Student: The target is the bacterial enamine deaminase RidA: MEIKEITPSEYKVPKRYWRGVVVGDLVLLSGTGGIDPETDTVLPTIEEQAEMVFQRIVRSLKVAGTSPEYVIRRTTYLVDPLKNIRVVGEIEKKYLPYPKASSTVGVTALARPGMLIEVDIMAIKPKTRKSTRGKARRGRRKQ

The starting nanobody is: QVQLQESGGGLVQAGGSLRLSCAASGNDFSGYFMGWYRQAPGKEREFVAAIFSDKYISYADSVKGRFTISRDNAKNTVYLQMNSLKPEDTAVYYCASGARLYWGQGTQVTVSS

Here is the predicted structure of the unmutated complex.
């Protein structure tokens, strides 16, 4: 089964790791942190960090050929979880409102000073089946 | 249906000013990062400025001190005030939302020497 890198065109990707990978129908995103990728700066508040995290996740899912309803696992690493979990949950709901296997784990620190949140995502791609050709080549092909 | 529409571009002499606007419709973008990007002919699209709130505003080094980004959440609109314009600021300027999730169609800014 072929392993494919996910690289959004607007980001410079470090040689040490991939933004994410696609293996068959499985999509794995690297951890997404509360960092503005345009300036490589840690955002000042949990709200800004979480907004950036989930907006980048949705973008990466789209690049991978999938979308938020196909997220099957979400793991959130959170500094000060009792303080921050409520606002993160509200922001997450805006972007990933669908049922999924999930966990939230409190941590002492993340990789950058001031970083409060990092999120891992596992998703599946919708299947593109040849079965649509017989009848639904037209349904899909409706165009 | 999400749409971003830029306006306010045009032709201006070096040293002049322009104000760009980006009206968003089809969603409430008050909780989203909003930004401006630009693309000169034959070049890659580059970051200009971004705003989330009055507490987070960022600029590319090439425009710091000359450009000011702001937003009016009641109008769902983002602005870019461009002062002390230079010929190298000539580009199509694009509004974007959500870490480049949504894009406008662009507005041309041309700065003559």
């Amino acid at each position: 089964m072929e392993i494919k890198e996910i690289t959004p065109s607007e980001y410079k990707v470090p040689k040490r790791y991939w933004r994410g990978v696609v293996v068959g129908d499985l999509v794995l995103l690297s951890g997404t942190g509360g960092i503005d990728p345009e300036t490589d700066t840690v955002l000042p508040t949990i709200e800004e960090q979480a907004e950036m995290v989930f907006q980048r996740i949705v973008r990466s899912l789209k690049v991978a050929g999938t979308s938020p309803e196909y997220v099957i696992r979400r793991t959130t690493y959170l500094v000060d979880p009792l303080k921050n979990i409520r606002v993160v949950g509200e922001i997450e709901k805006k972007y990933l409102p669908y049922p999924k296997a999930s966990s939230t784990v409190g941590v002492t620190a993340l990789a950058r000073p001031g970083m409060l949140i990092e999120v891992d995502i596992m998703a599946i791609k919708p299947k593109t089946r040849k079965s649509t050709r017989g009848k639904a080549r037209r349904g899909r092909r409706k165009q | 249906q999400v749409q971003l529409q830029e306006s306010g571009g045009g032709l201006v002499q070096a040293g002049g000013s322009l104000r760009l606007s980006c009206a968003a419709s089809g969603n409430d973008f008050s909780g989203y990062f909003m930004g401006w990007y630009r693309q000169a002919p034959g070049k890659e699209r580059e970051f200009v400025a971004a705003i989330f709130s009055d507490k987070y505003i960022s600029y590319a080094d090439s425009v710091k001190g000359r450009f000011t980004i702001s937003r009016d959440n009641a109008k769902n609109t983002v602005y870019l005030q461009m002062n002390s314009l230079k010929p190298e600021d000539t580009a199509v300027y694009y509004c974007a939302s959500g870490a480049r999730l949504y894009w406008g169609q662009g507005t041309q800014v041309t700065v003559s020497s």

Tutor: All structures and binding effects discussed here are predictions, not measurements.

Student: Numbering sequentially along each chain, what does F29Y in the binder's CDR1 do?

Tutor: Predicted affinity falls sharply. F29 has no steady contact with the target, and the variant has no reliable pose, so contacts do not explain the cost of the added hydroxyl.

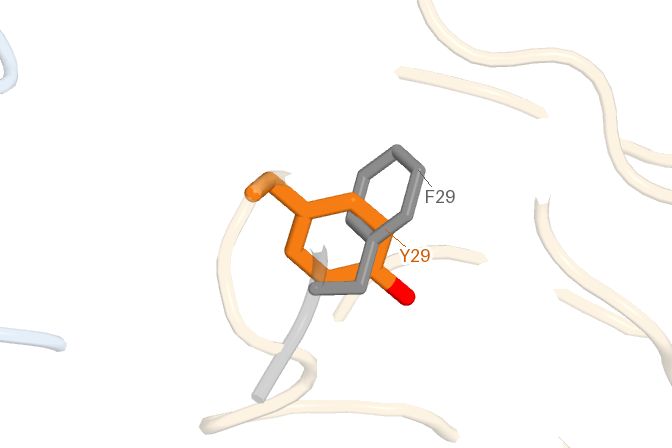
F29Y is overlaid on the incumbent's pose, with the old side chain gray and the new one orange; target residues, blue in close-ups, are too distant to appear. Each close-up shows one of several predicted models, with close polar atoms joined by dashes; the text goes by what most predictions agree on, which may be fewer bonds.

Student: What about S53G and Y56R in CDR2, with L101F in CDR3?

Tutor: The calculation strongly disfavors them. In the incumbent, S53 hydrogen-bonds to target E48, Y56 hydrogen-bonds to target D36, and L101 rests against target V58 and R59. Glycine lacks serine's hydroxyl, and the other substitutions reshape contacting side chains, but the new pose is uncertain and no single cause can be identified.

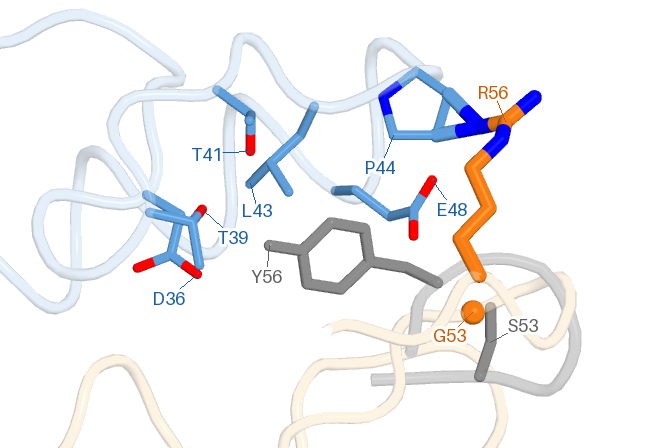
Y56R and S53G are shown with target D36, L43, P44 and E48.

Student: How does G31L in CDR1 fare?

Tutor: It is predicted to bind far more weakly. G31 only grazes target E51, Q55, K94 and Y95. Leucine may not fit there, or the loop may need glycine's flexibility, though no dependable pose confirms either idea.

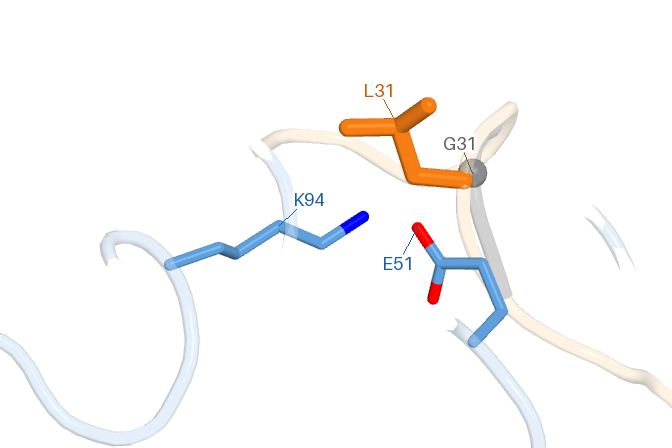
G31L is overlaid on the incumbent's pose near target E51 and K94.

Student: And Y32L, S53M and G98P, one in each CDR?

Tutor: This variant badly underperforms in silico. Beforehand, Y32 lies against target K94 and Y95, S53 bonds to target E48, and G98 brushes target Q55. The new contacts are unresolved. Losing the serine hydroxyl or stiffening CDR3 with proline could hurt, but the effects cannot be separated.

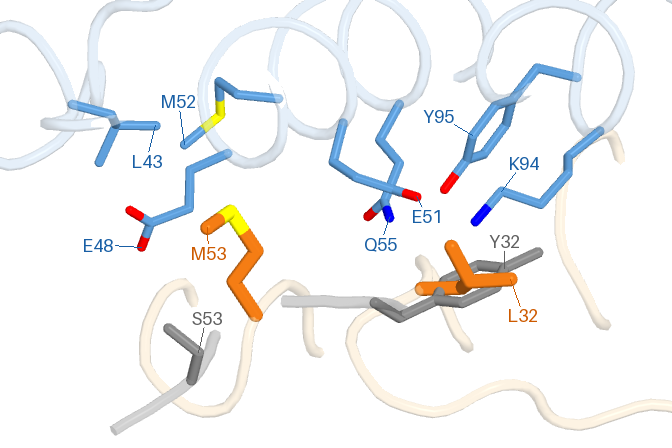
Y32L and S53M appear with target E48, K94 and Y95.

Student: What happens with Y56T alone?

Tutor: Predicted affinity drops steeply. Besides its hydrogen bond, Y56 packs against target D36, L43, P44 and E48. Threonine keeps a hydroxyl but is probably too short to cover that surface, and the variant cannot be placed with confidence.

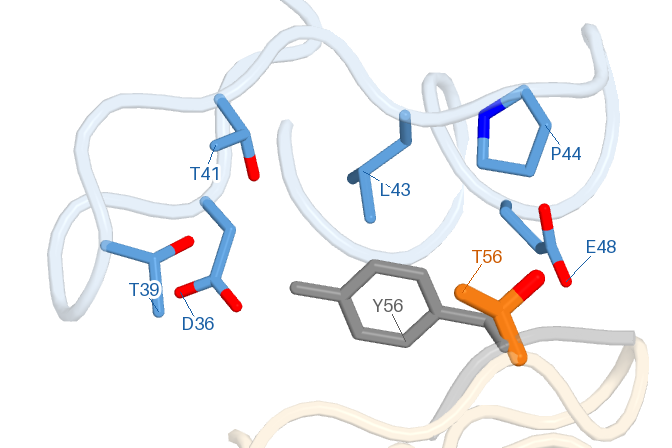
Y56T is overlaid on the incumbent's pose beside target D36, L43, P44 and E48.

Student: Suppose Y32I and F33Y in CDR1 accompany Y56R?

Tutor: The combination is heavily disfavored by the calculation. It alters three aromatic contacts, including that of F33 with target L43, E48, E51 and M52, and leaves no trustworthy pose. Arginine might seem suited to the acidic target residues nearby, but it lacks tyrosine's ring. Its share of the loss is unknown.

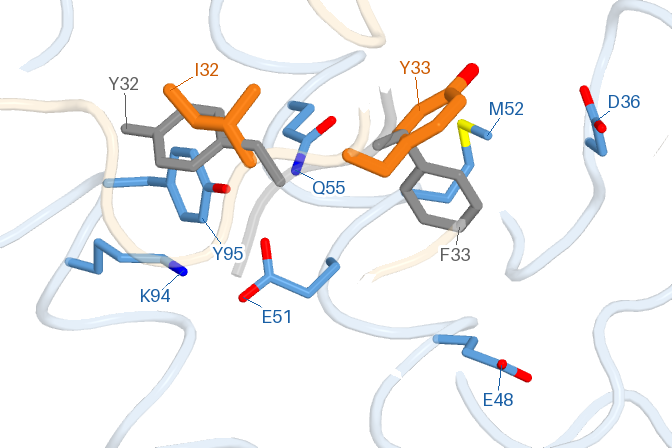
F33Y and Y32I are overlaid on the incumbent's pose with target E48, M52, K94 and Y95.

Student: What does L101W do?

Tutor: Much weaker binding is predicted. Leucine packs against target V58 and R59, a suitable match for valine and the carbon stem of arginine. Tryptophan may be too bulky there, although its placement is uncertain.

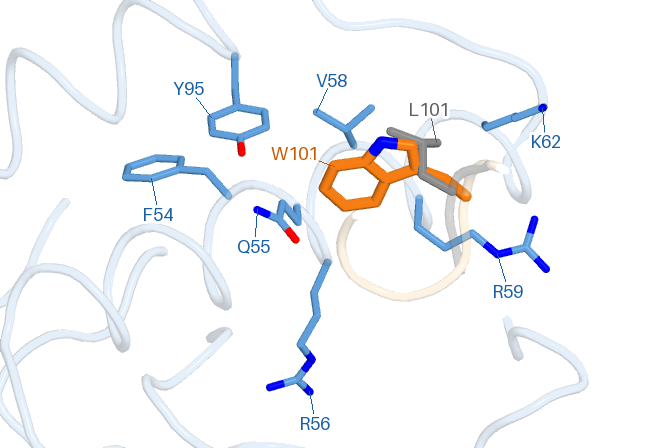
L101W is overlaid on the incumbent's pose near target V58, R59 and K62.

Student: And F33I?

Tutor: It underperforms in silico. The phenylalanine ring lies across target L43 and the helix bearing target E48, E51 and M52. Shorter, branched isoleucine probably covers less of that patch, but its contacts cannot be assigned reliably.

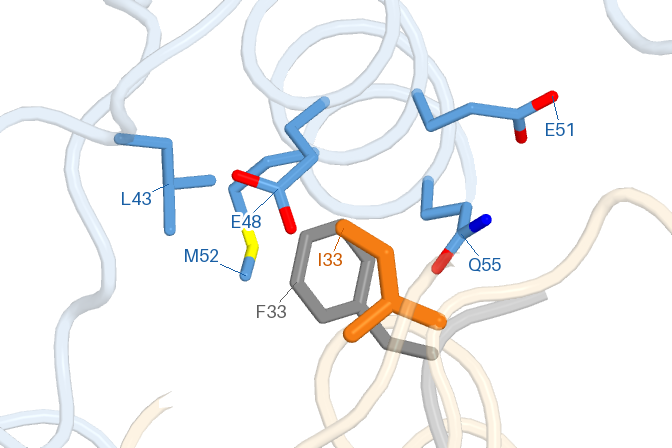
F33I is shown with target L43, E48, E51 and M52.

Student: What about Y32F, F33Y and G98R together?

Tutor: Predicted affinity falls a long way, so the starting design remains the incumbent. The ring beside target K94 and Y95 loses a hydroxyl, the ring on target M52 gains one, and a long, charged side chain replaces the glycine near target Q55. Crowding is plausible, but there is no clear pose to judge from.

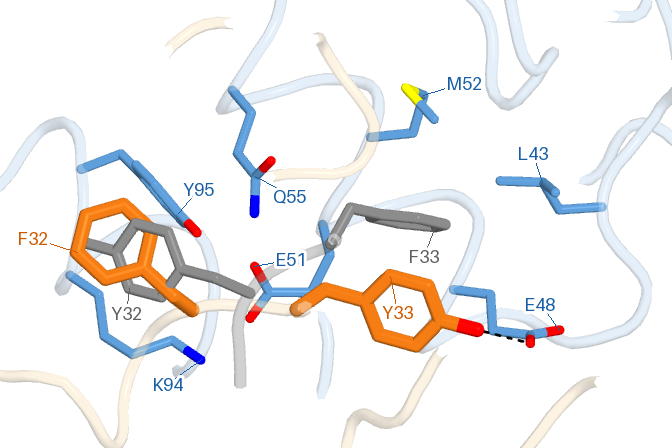
F33Y and Y32F appear with target M52, Q55, K94 and Y95.

Student: How do Y32T, F33Y and I57T fare?

Tutor: This variant outperforms the start in silico and becomes the incumbent. Y33 keeps the contact with target M52, gives up target L43, E48 and E51, and now packs against and hydrogen-bonds to target D36, whose carboxylate suits a hydroxyl donor. T32 leaves target K94 and Y95 and merely grazes target Q55. Position 57 in CDR2 makes no steady contact before or after. Elsewhere, binder F52 gains packing against target L43, while binder A99 loses its packing against target Q55.

The new hydrogen bond may help, but F33Y also occurs in two disfavored variants, so any benefit probably depends on the accompanying substitutions.

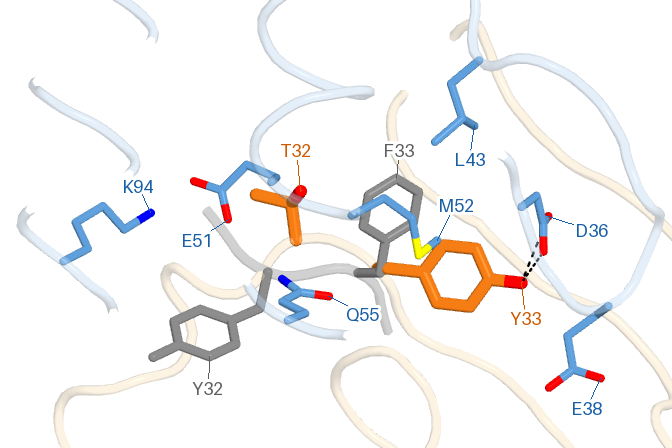
F33Y and Y32T are shown with target D36, M52, Q55 and K94.

Student: On that background, what does G98N in CDR3 do?

Tutor: Predicted affinity rises, and the substitution is carried forward. Where glycine hardly reaches target Q55, asparagine packs against it. The backbones of binder G31 and Y33 also gain hydrogen bonds to that glutamine, and Y33 adds packing against target E38. A modest polar side chain may help settle the glutamine between CDR1 and CDR3.

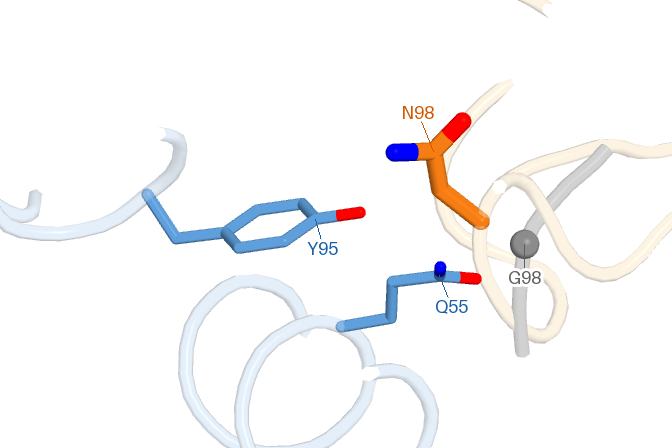
G98N appears with target Q55 and Y95.

Student: What does F29Y do in this incumbent?

Tutor: It is predicted to bind far more weakly. Neither residue steadily touches the target. Binder S58 gains a hydrogen bond to target D36, but binder D28 loses a salt bridge to target K94, and binder R100 loses packing against target R59. With losses on both backgrounds, an indirect effect on CDR1's shape is plausible.

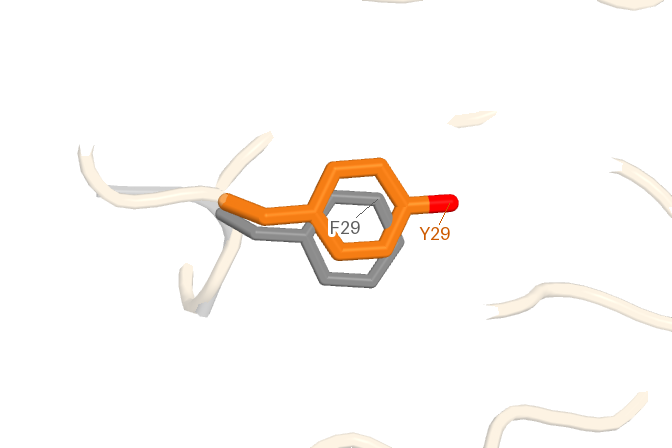
F29Y is shown with no target residue near enough to draw.

Student: And G31D, Y33N and N98T?

Tutor: The calculation strongly disfavors this variant. All three original residues engage target Q55, and Y33 also reaches target D36, E38 and M52. Asparagine lacks that reach, and aspartate adds negative charge near an acidic helix. Either could matter, but the pose is unresolved and no substitution is isolated.

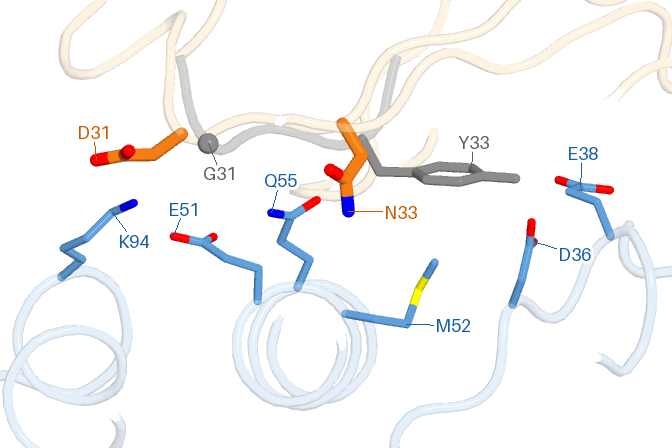
Y33N and G31D are overlaid on the incumbent's pose with target D36, E38, E51, M52 and Q55.

Student: What about R100Y in CDR3?

Tutor: Predicted affinity falls sharply. R100 forms a salt bridge with target E38, hydrogen-bonds to the backbone of target E10, and lies against target E10, Y11 and R59. Tyrosine's contacts are uncertain, but a neutral ring cannot keep the salt bridge, which likely contributes to the loss.

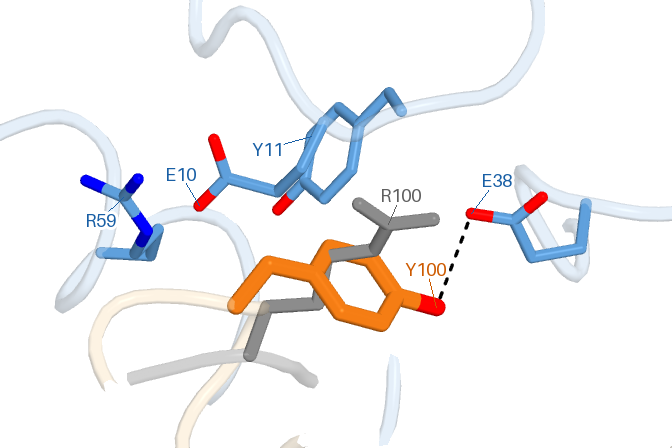
R100Y is shown with target E10, Y11, E38 and R59.

Student: How does F52M in the binder's CDR2 fare?

Tutor: It is predicted to bind more tightly and becomes the incumbent. Methionine touches the same target residues as phenylalanine: L43, E48, E51 and the target's own M52. Binder S58 gains a hydrogen bond to target D36, while binder A99 and R100 lose contacts with target Y11. A flexible nonpolar chain may fit the patch better, though the contacts alone do not establish that.

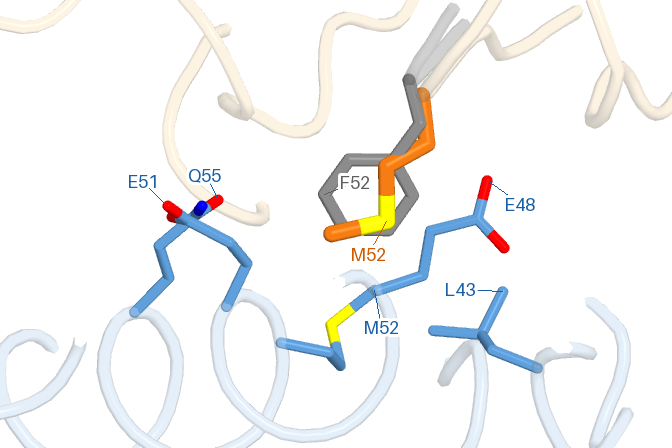
Binder F52M appears with target L43, E48, E51 and M52.

Student: And M52D at the same binder position?

Tutor: It underperforms in silico by a wide margin. No reliable pose emerges, but aspartate would probably give up methionine's packing against target L43 and M52 and be repelled by target E48 and E51.

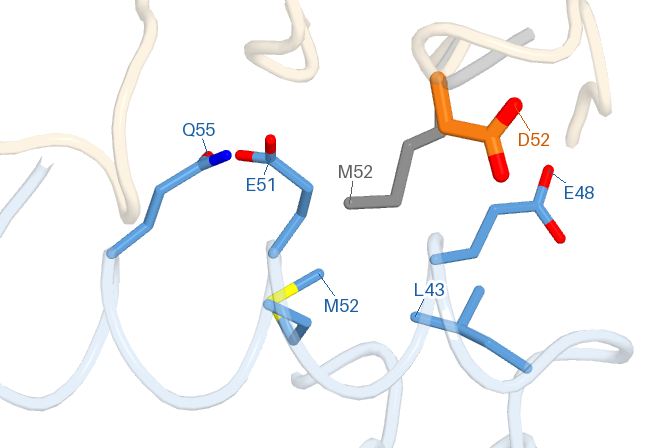
Binder M52D is overlaid on the incumbent's pose with target L43, E48, E51 and M52.

Student: Which design comes out best overall?

Tutor: The one carrying Y32T, F33Y, F52M, I57T and G98N. It is predicted to bind far more tightly than the start, and its interface is modelled with confidence.

Its sequence is: QVQLQESGGGLVQAGGSLRLSCAASGNDFSGTYMGWYRQAPGKEREFVAAIMSDKYTSYADSVKGRFTISRDNAKNTVYLQMNSLKPEDTAVYYCASNARLYWGQGTQVTVSS

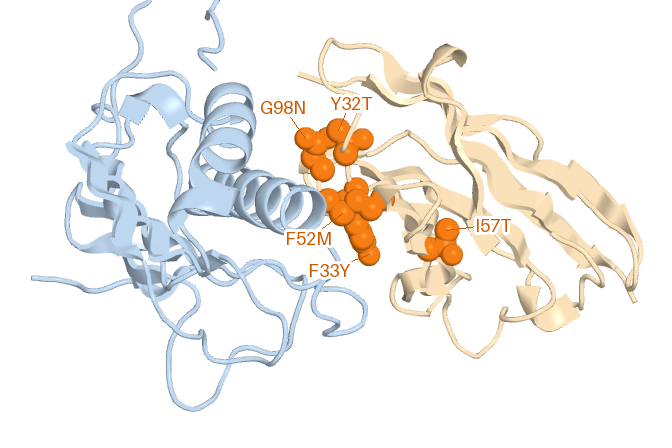
The final complex shows the target in pale blue, the binder in pale orange and the side chains that differ from the start as orange spheres.

Student: So what does this target want from a binder?

Tutor: The predictions favor hydrogen-bond donors and a positive charge facing the target's acidic loop. Binder Y33, Y56 and S58 bond to target D36, while framework Y37 and CDR3 R100 engage target E38, with framework F47 packed alongside.

Along the target's helix, they favor a nonpolar side chain at binder position 52, with methionine ahead of phenylalanine. Asparagine suits binder position 98, against target Q55, and leucine suits position 101, against target V58, R59 and K62. The best design also keeps S53 bonded to target E48. Its T32, Y33 and T57 are supported only as a set.

The calculations argue against aspartate at binder position 52, shrinking the rings at 33 or 56, replacing R100 with tyrosine, and adding bulk at 31 or 101. They also favor keeping F29, even though it makes no steady contact with the target.